A binder for the stress responsive A/B barrel domain from Proteinivoraceae faced a largely helical surface of mixed character. Leucine, alanine and proline offered nonpolar patches, but glutamates, lysines and an arginine lay among them, so covering the one meant accommodating the other. The binder was a nanobody, numbered here sequentially along its chain. Nothing below was measured; every structure and every effect on binding was predicted.

Target sequence: MIKHVVMFKLEEPTEENLKGAKELILAMFGKIEGLNSLEVGINVVESPRAYDLVLISTHENLEALKNYATHPVHLPVVEHMRKICKSIVSVDFEIE

Starting nanobody: EVQLVESGGGLVQAGGSLRLSCVASGIIVSKSLMAWYRQPPGNERDWVATIGVYVIVSADSVKGRFTVSRDNAKNTLYLQMNSLEPEDTATYYCWDNDNNIWGQGTLVTVSS

The starting design, which served as the current lead until displaced, set CDR1 and CDR2 against the target helix bearing Glu23, Leu24 and Ala27. Its framework met the helix running from target Leu75 to Lys83, and CDR3 reached target Ala27 and Lys31.

The first mutant, with serine in place of Thr50 and proline in place of Tyr54, was predicted to bind far worse. In CDR2, Thr50 had only grazed target Leu24 and Pro76, whereas Tyr54 had rested on target Lys19 and hydrogen-bonded through its backbone to Glu23. No reliable complex emerged. Proline lacks an amide hydrogen and restricts the backbone, so it may have disrupted that bond.

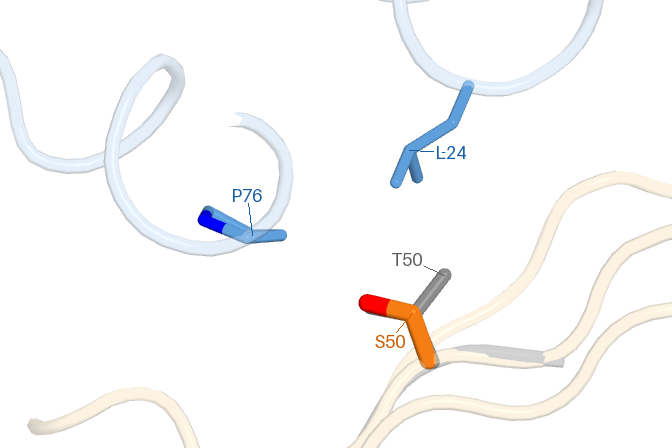
Serine in place of Thr50 near target Leu24 and Pro76, overlaid on the earlier pose, with the old side chain gray, the new one orange and target residues blue. Dashes in these pictures mark polar contacts in a single prediction; the text counts only contacts that most of the models share.

With histidine in place of Gly52 and tyrosine in place of Val53, predicted affinity fell sharply. Gly52 had lightly touched target Glu23, to which the backbone of Val53 was hydrogen-bonded. The mutant had no dependable pose, perhaps because two rings crowded a loop that approached the helix closely.

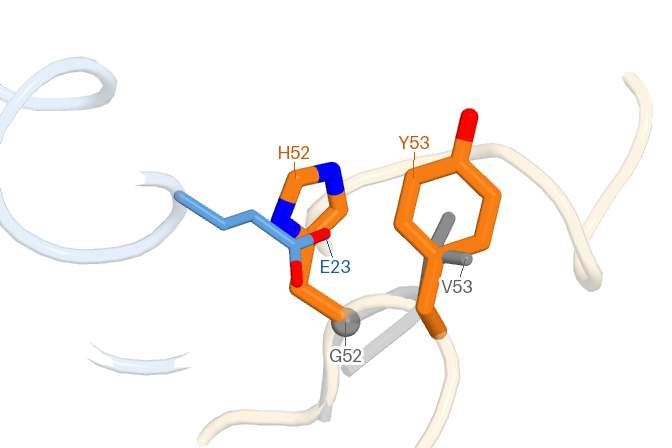
Histidine in place of Gly52 and tyrosine in place of Val53 beside target Glu23, overlaid on the earlier pose.

On introducing histidine in place of Leu33 and aspartate in place of Asn100, the modelled interaction benefited. In CDR1, His33 kept the leucine's packing on target Glu23, Leu24 and Ala27 and added a hydrogen bond to Glu23; an imidazole can both cover a surface and satisfy a carboxylate. In CDR3, Asp100 settled against target Lys31, which the asparagine had only brushed. Binder Ser58 lost a backbone hydrogen bond to target Lys83. Either substitution could have supplied the gain, and both were retained in the current lead.

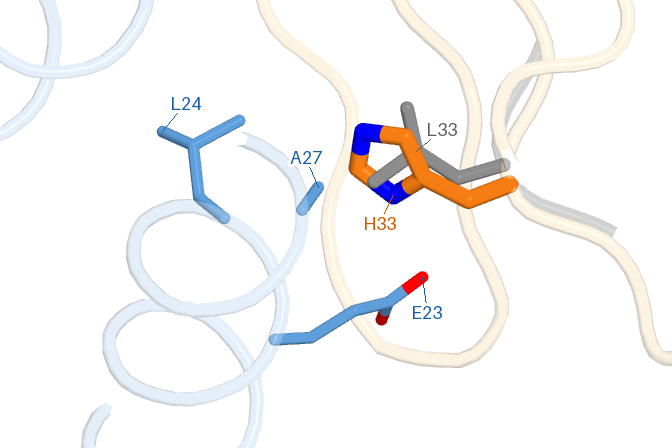
Histidine in place of Leu33, with target Glu23, Leu24 and Ala27.

Giving that lead isoleucine in place of Val55 and glutamate in place of Ser58 brought an improvement in predicted binding. Ile55 kept the valine's contacts with target Gly20 and His80 but exchanged Leu24 for Glu23. Glu58 lay marginally against target Lys83, as the serine had against Glu79. Elsewhere, binder Asp60 gained packing on target Glu79, and binder Val57 lost target Leu24. A slightly longer branched side chain may have fitted better between the helices, though its share was not isolated. This mutant became the current lead.

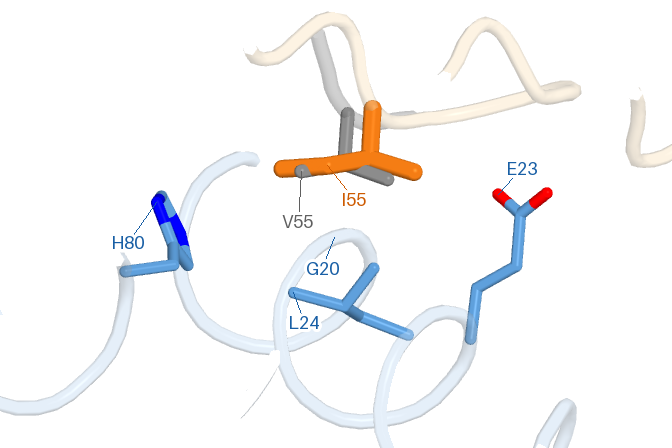
Isoleucine in place of Val55, with target Gly20, Glu23, Leu24 and His80.

The mutant with isoleucine in place of Val57 and glutamate in place of Asp98 showed no clear computed gain or loss. Ile57 added target Leu24 to the valine's contact with His80, while binder Ile55 shifted from target Glu23 to Leu24. Position 98 in CDR3 made no lasting contact with either side chain. The packing seemed merely redistributed, and the current lead stood.

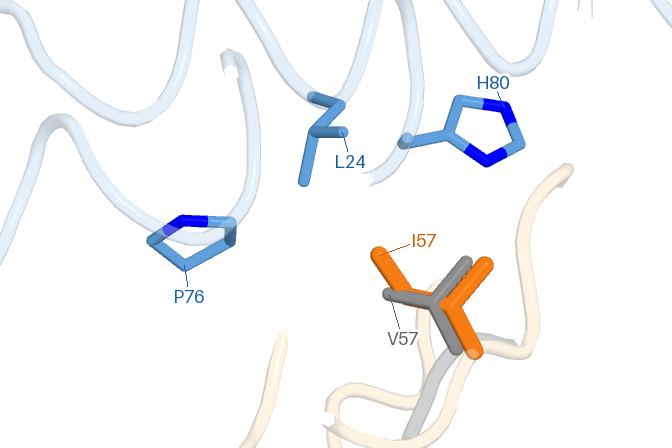
Isoleucine in place of Val57, with target Leu24, Pro76 and His80.

With arginine in place of Ile56 and glutamate in place of Asp98, predicted affinity was essentially maintained. Neither position engaged the target steadily before or after, which probably explained why even a new charge in CDR2 mattered little. Neither substitution was kept.

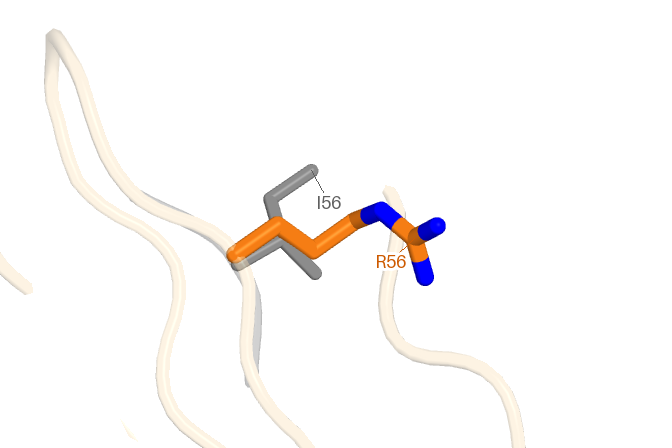
Arginine in place of Ile56, with no target residue near enough to draw.

Under isoleucine in place of Ala59 and glycine in place of Asp100, the modelled interaction suffered badly. Ala59 had skimmed target Glu79, and Asp100 had lain against target Lys31. No credible complex formed. Added bulk beside the glutamate or loss of the lysine's partner could have been responsible.

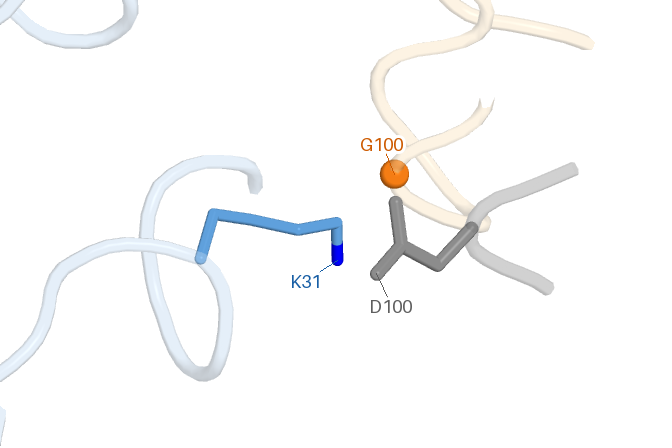
Glycine in place of Asp100, near target Lys31.

Had the lead taken glutamate in place of Gly52 and leucine in place of Ile55, the expected result would have been a large loss of binding. The model could not place this mutant with confidence. Glutamate put a like charge where glycine had bordered target Glu23, and leucine moved the branch point of the side chain that had fitted against target Gly20, Glu23 and His80.

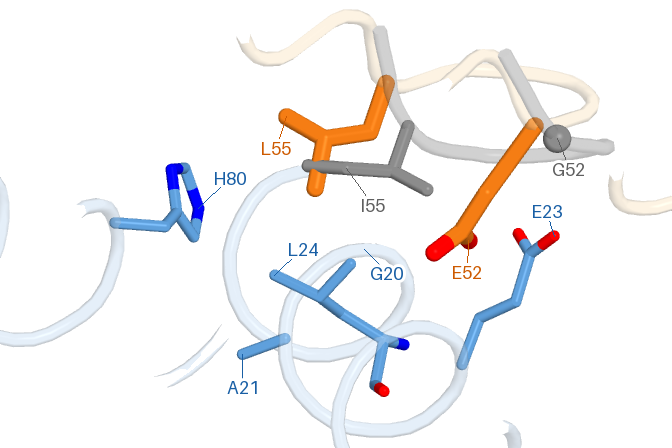
Leucine in place of Ile55 and glutamate in place of Gly52, overlaid on the earlier pose with target Gly20, Ala21, Glu23, Leu24 and His80.

The mutant carrying tyrosine in place of Val53 and tyrosine in place of Asp100 was predicted to bind much more weakly. Its pose was uncertain, leaving the backbone bond from position 53 to target Glu23 and the contact with target Lys31 in doubt. Tyr53 had now accompanied two large losses, which suggested that a ring fitted poorly there.

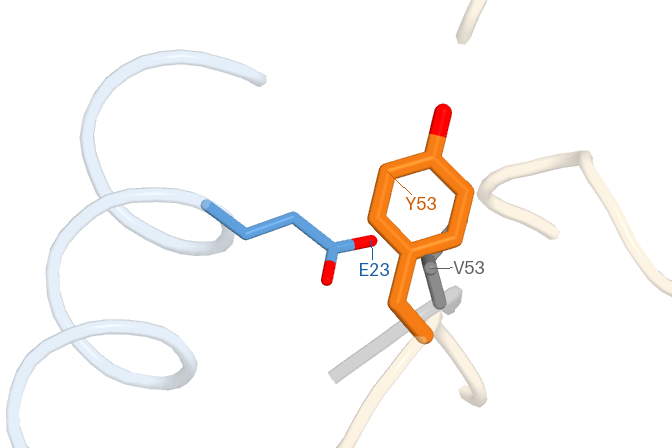
Tyrosine in place of Val53 beside target Glu23, overlaid on the earlier pose.

With leucine in place of Val53 and lysine in place of Asn97, computed affinity worsened greatly. Asn97 had anchored CDR3, packing on target Ala27, hydrogen-bonding to its backbone, and bonding through its own backbone to target Lys31. No trustworthy pose remained. Lysine would bring a long, positive side chain near Lys31, while leucine might have disturbed the backbone bond to target Glu23.

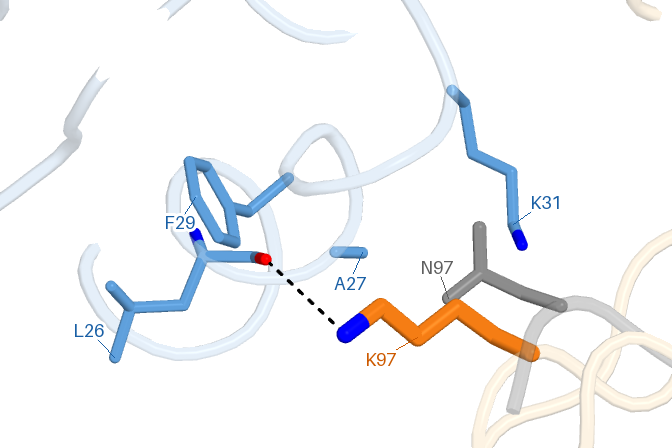
Lysine in place of Asn97, with target Leu26, Ala27, Phe29 and Lys31.

Given arginine in place of Gly52 and tyrosine in place of Glu58, the predicted interaction deteriorated severely. The original residues had made only glancing contacts, with target Glu23 and Lys83 respectively, yet the mutant found no convincing pose. Arginine complemented Glu23 in charge, so a shortage of room at position 52 seemed more plausible than repulsion.

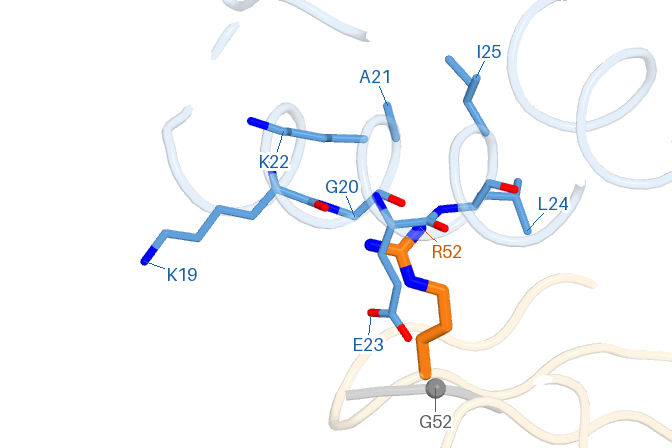
Arginine in place of Gly52, overlaid on the earlier pose beside target Lys19 through Ile25.

Adopting arginine in place of Ile55 and isoleucine in place of Trp95 would, by prediction, have cost much of the binding. Arginine put a long, charged chain where compact hydrocarbon had met target Gly20, Glu23 and His80, and CDR3 gave up the indole that had lain against target Lys31. Either could have accounted for the unresolved complex.

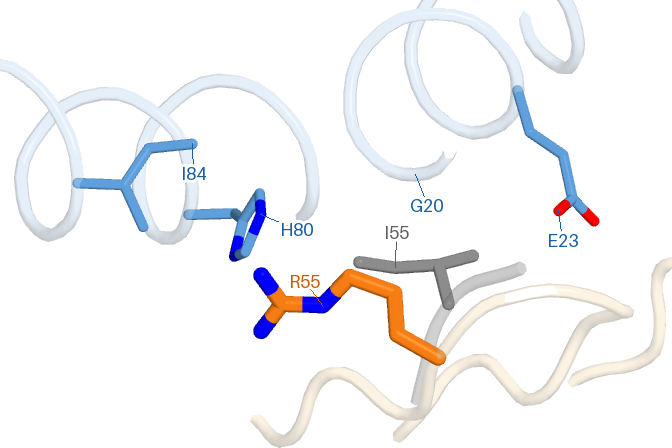
Arginine in place of Ile55, overlaid on the earlier pose with target Gly20, Glu23, His80 and Ile84.

The mutant with valine in place of Thr50 and phenylalanine in place of Gly52 was modelled as a far poorer binder. Its position on the target could not be established. Valine kept the threonine's shape near target Leu24 and Pro76, though not its hydroxyl, so the phenyl ring beside target Glu23 was the likelier obstacle.

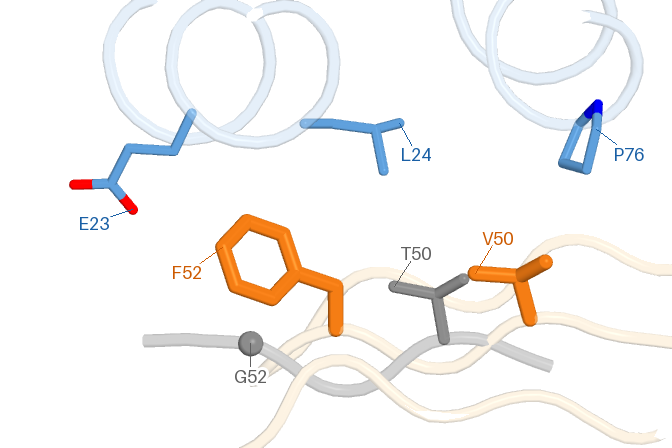
Valine in place of Thr50 and phenylalanine in place of Gly52, with target Glu23, Leu24 and Pro76.

With asparagine in place of His33 and leucine in place of Ile55, expected affinity dropped steeply. No secure pose was found. Asparagine could still donate a hydrogen bond but offered less surface than the ring that had covered target Glu23, Leu24 and Ala27. Leucine again altered the shape presented to target Gly20 and His80.

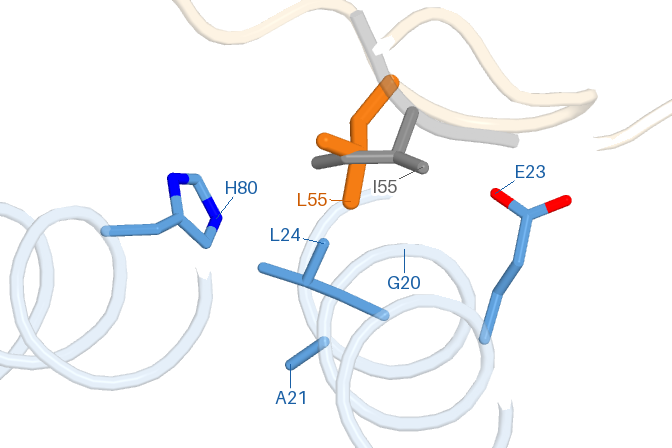
Leucine in place of Ile55, with target Gly20, Ala21, Glu23, Leu24 and His80.

With asparagine in place of Gly52 and glutamate in place of Asp100, the computed interaction suffered heavily. New contacts did form: Asn52 hydrogen-bonded to the backbone of target Gly20, Glu100 made a salt bridge with target Lys31, binder Tyr54 packed on target Gly20 and Glu23, and binder Glu58 gained a backbone bond to target Lys83. However, binder His33 lost both its hydrogen bond and its packing with target Glu23, and binder Val53 lost its backbone bond to it. A side chain at position 52 had apparently displaced the arrangement around Glu23, and the new contacts did not compensate.

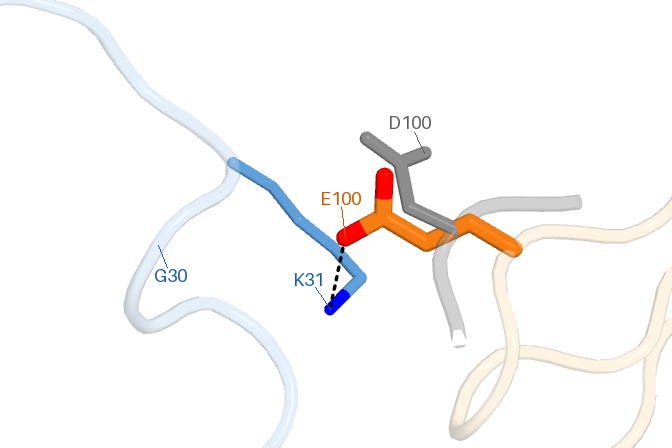
Glutamate in place of Asp100, with target Gly30 and Lys31.

Had the lead acquired histidine in place of Ile55 and tyrosine in place of Ala59, a major loss of binding would have been expected. The complex was left ill defined. A flat, polar ring may have matched the space by target Gly20 and His80 poorly, and tyrosine added considerable bulk next to target Glu79.

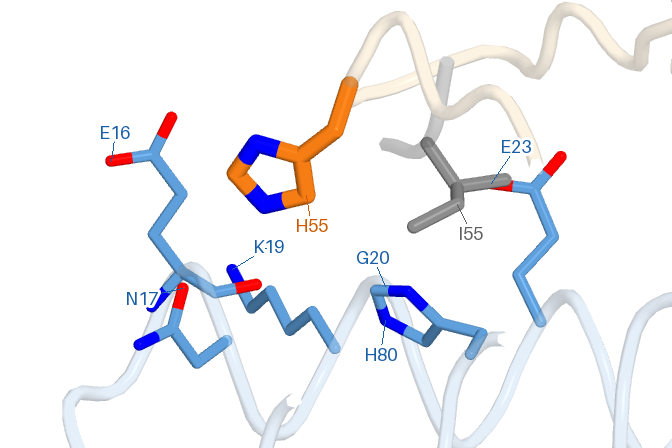
Histidine in place of Ile55, overlaid on the earlier pose with target Glu16, Asn17, Lys19, Gly20, Glu23 and His80.

The mutant bearing phenylalanine in place of Ile55 and glycine in place of Asn97 was predicted to bind far less well. It lacked a reliable pose. Glycine removed the amide that had bonded to the backbone of target Ala27, and phenylalanine may have overfilled the space between the helices.

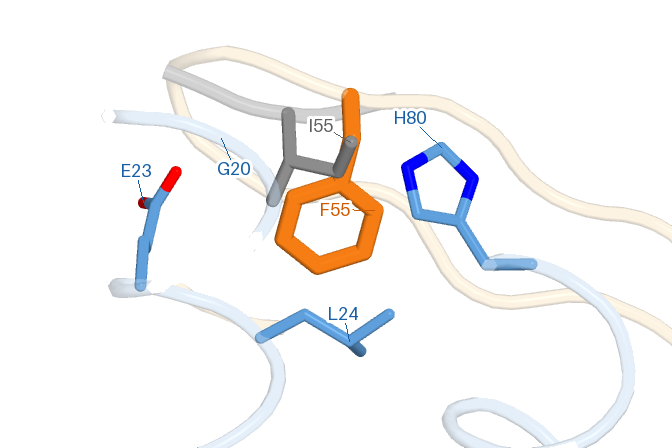
Phenylalanine in place of Ile55, with target Gly20, Glu23, Leu24 and His80.

With phenylalanine in place of both Ile55 and Trp95, modelled affinity declined drastically. Position 95 kept an aromatic ring to offer target Lys31, and Asn97 was intact, yet no dependable complex appeared. Suspicion of Phe55 grew, although the smaller ring at 95 could also have contributed.

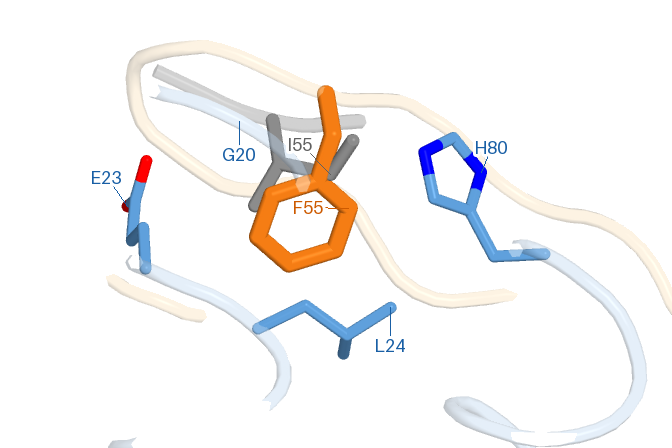
Phenylalanine in place of Ile55, beside target Gly20, Glu23, Leu24 and His80.

After placing serine in place of Ile55 and glutamine in place of Asp100, the predicted interaction was greatly weakened. The pose was again doubtful. Serine withdrew most of the hydrocarbon that had met target Gly20, Glu23 and His80, and glutamine removed the negative charge near target Lys31.

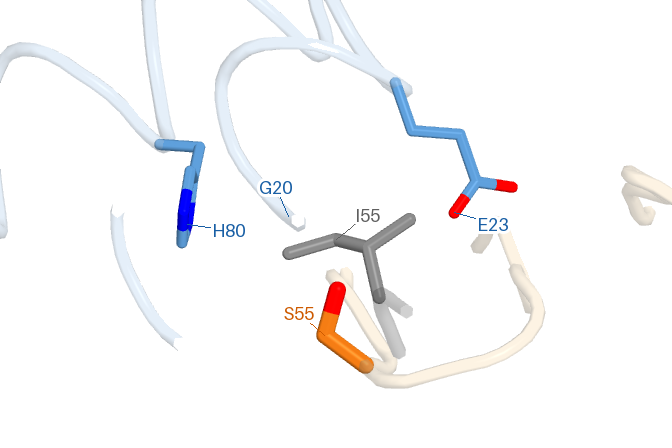
Serine in place of Ile55, overlaid on the earlier pose with target Gly20, Glu23 and His80.

The best design overall carried His33, Ile55, Glu58 and Asp100. It was predicted to bind better than the starting nanobody, through a confidently modelled interface.

Final nanobody: EVQLVESGGGLVQAGGSLRLSCVASGIIVSKSHMAWYRQPPGNERDWVATIGVYIIVEADSVKGRFTVSRDNAKNTLYLQMNSLEPEDTATYYCWDNDNDIWGQGTLVTVSS

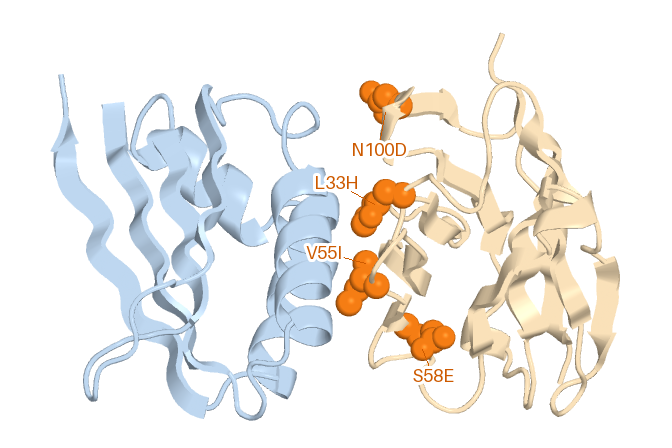
The final complex, with the target pale blue, the binder pale orange and side chains that differ from the start as orange spheres.

The predictions favored a binder organized around target Glu23, with histidine at 33 both packing and hydrogen-bonding, the backbones of Val53 and Tyr54 adding bonds, and glycine at 52 leaving room. Between the helices they favored a β-branched hydrocarbon at 55, with isoleucine in the best design, and valine or isoleucine at 57. Around target Ala27 and Lys31, the preferred set was Trp95, the amide of Asn97 and a short acid at 100. Framework Trp47 covered target Leu75, Pro76 and Glu79, while framework Asp60 formed salt bridges with target Arg82 and Lys83. Positions 56 and 98 appeared tolerant.

The predictions argued against any side chain at 52, larger residues at 53 or 59, proline at 54, and leucine, rings or polar residues at 55. Because substitutions came in pairs, these cautions were inferences, firmest at 52 and 55, where large predicted losses recurred with different partners.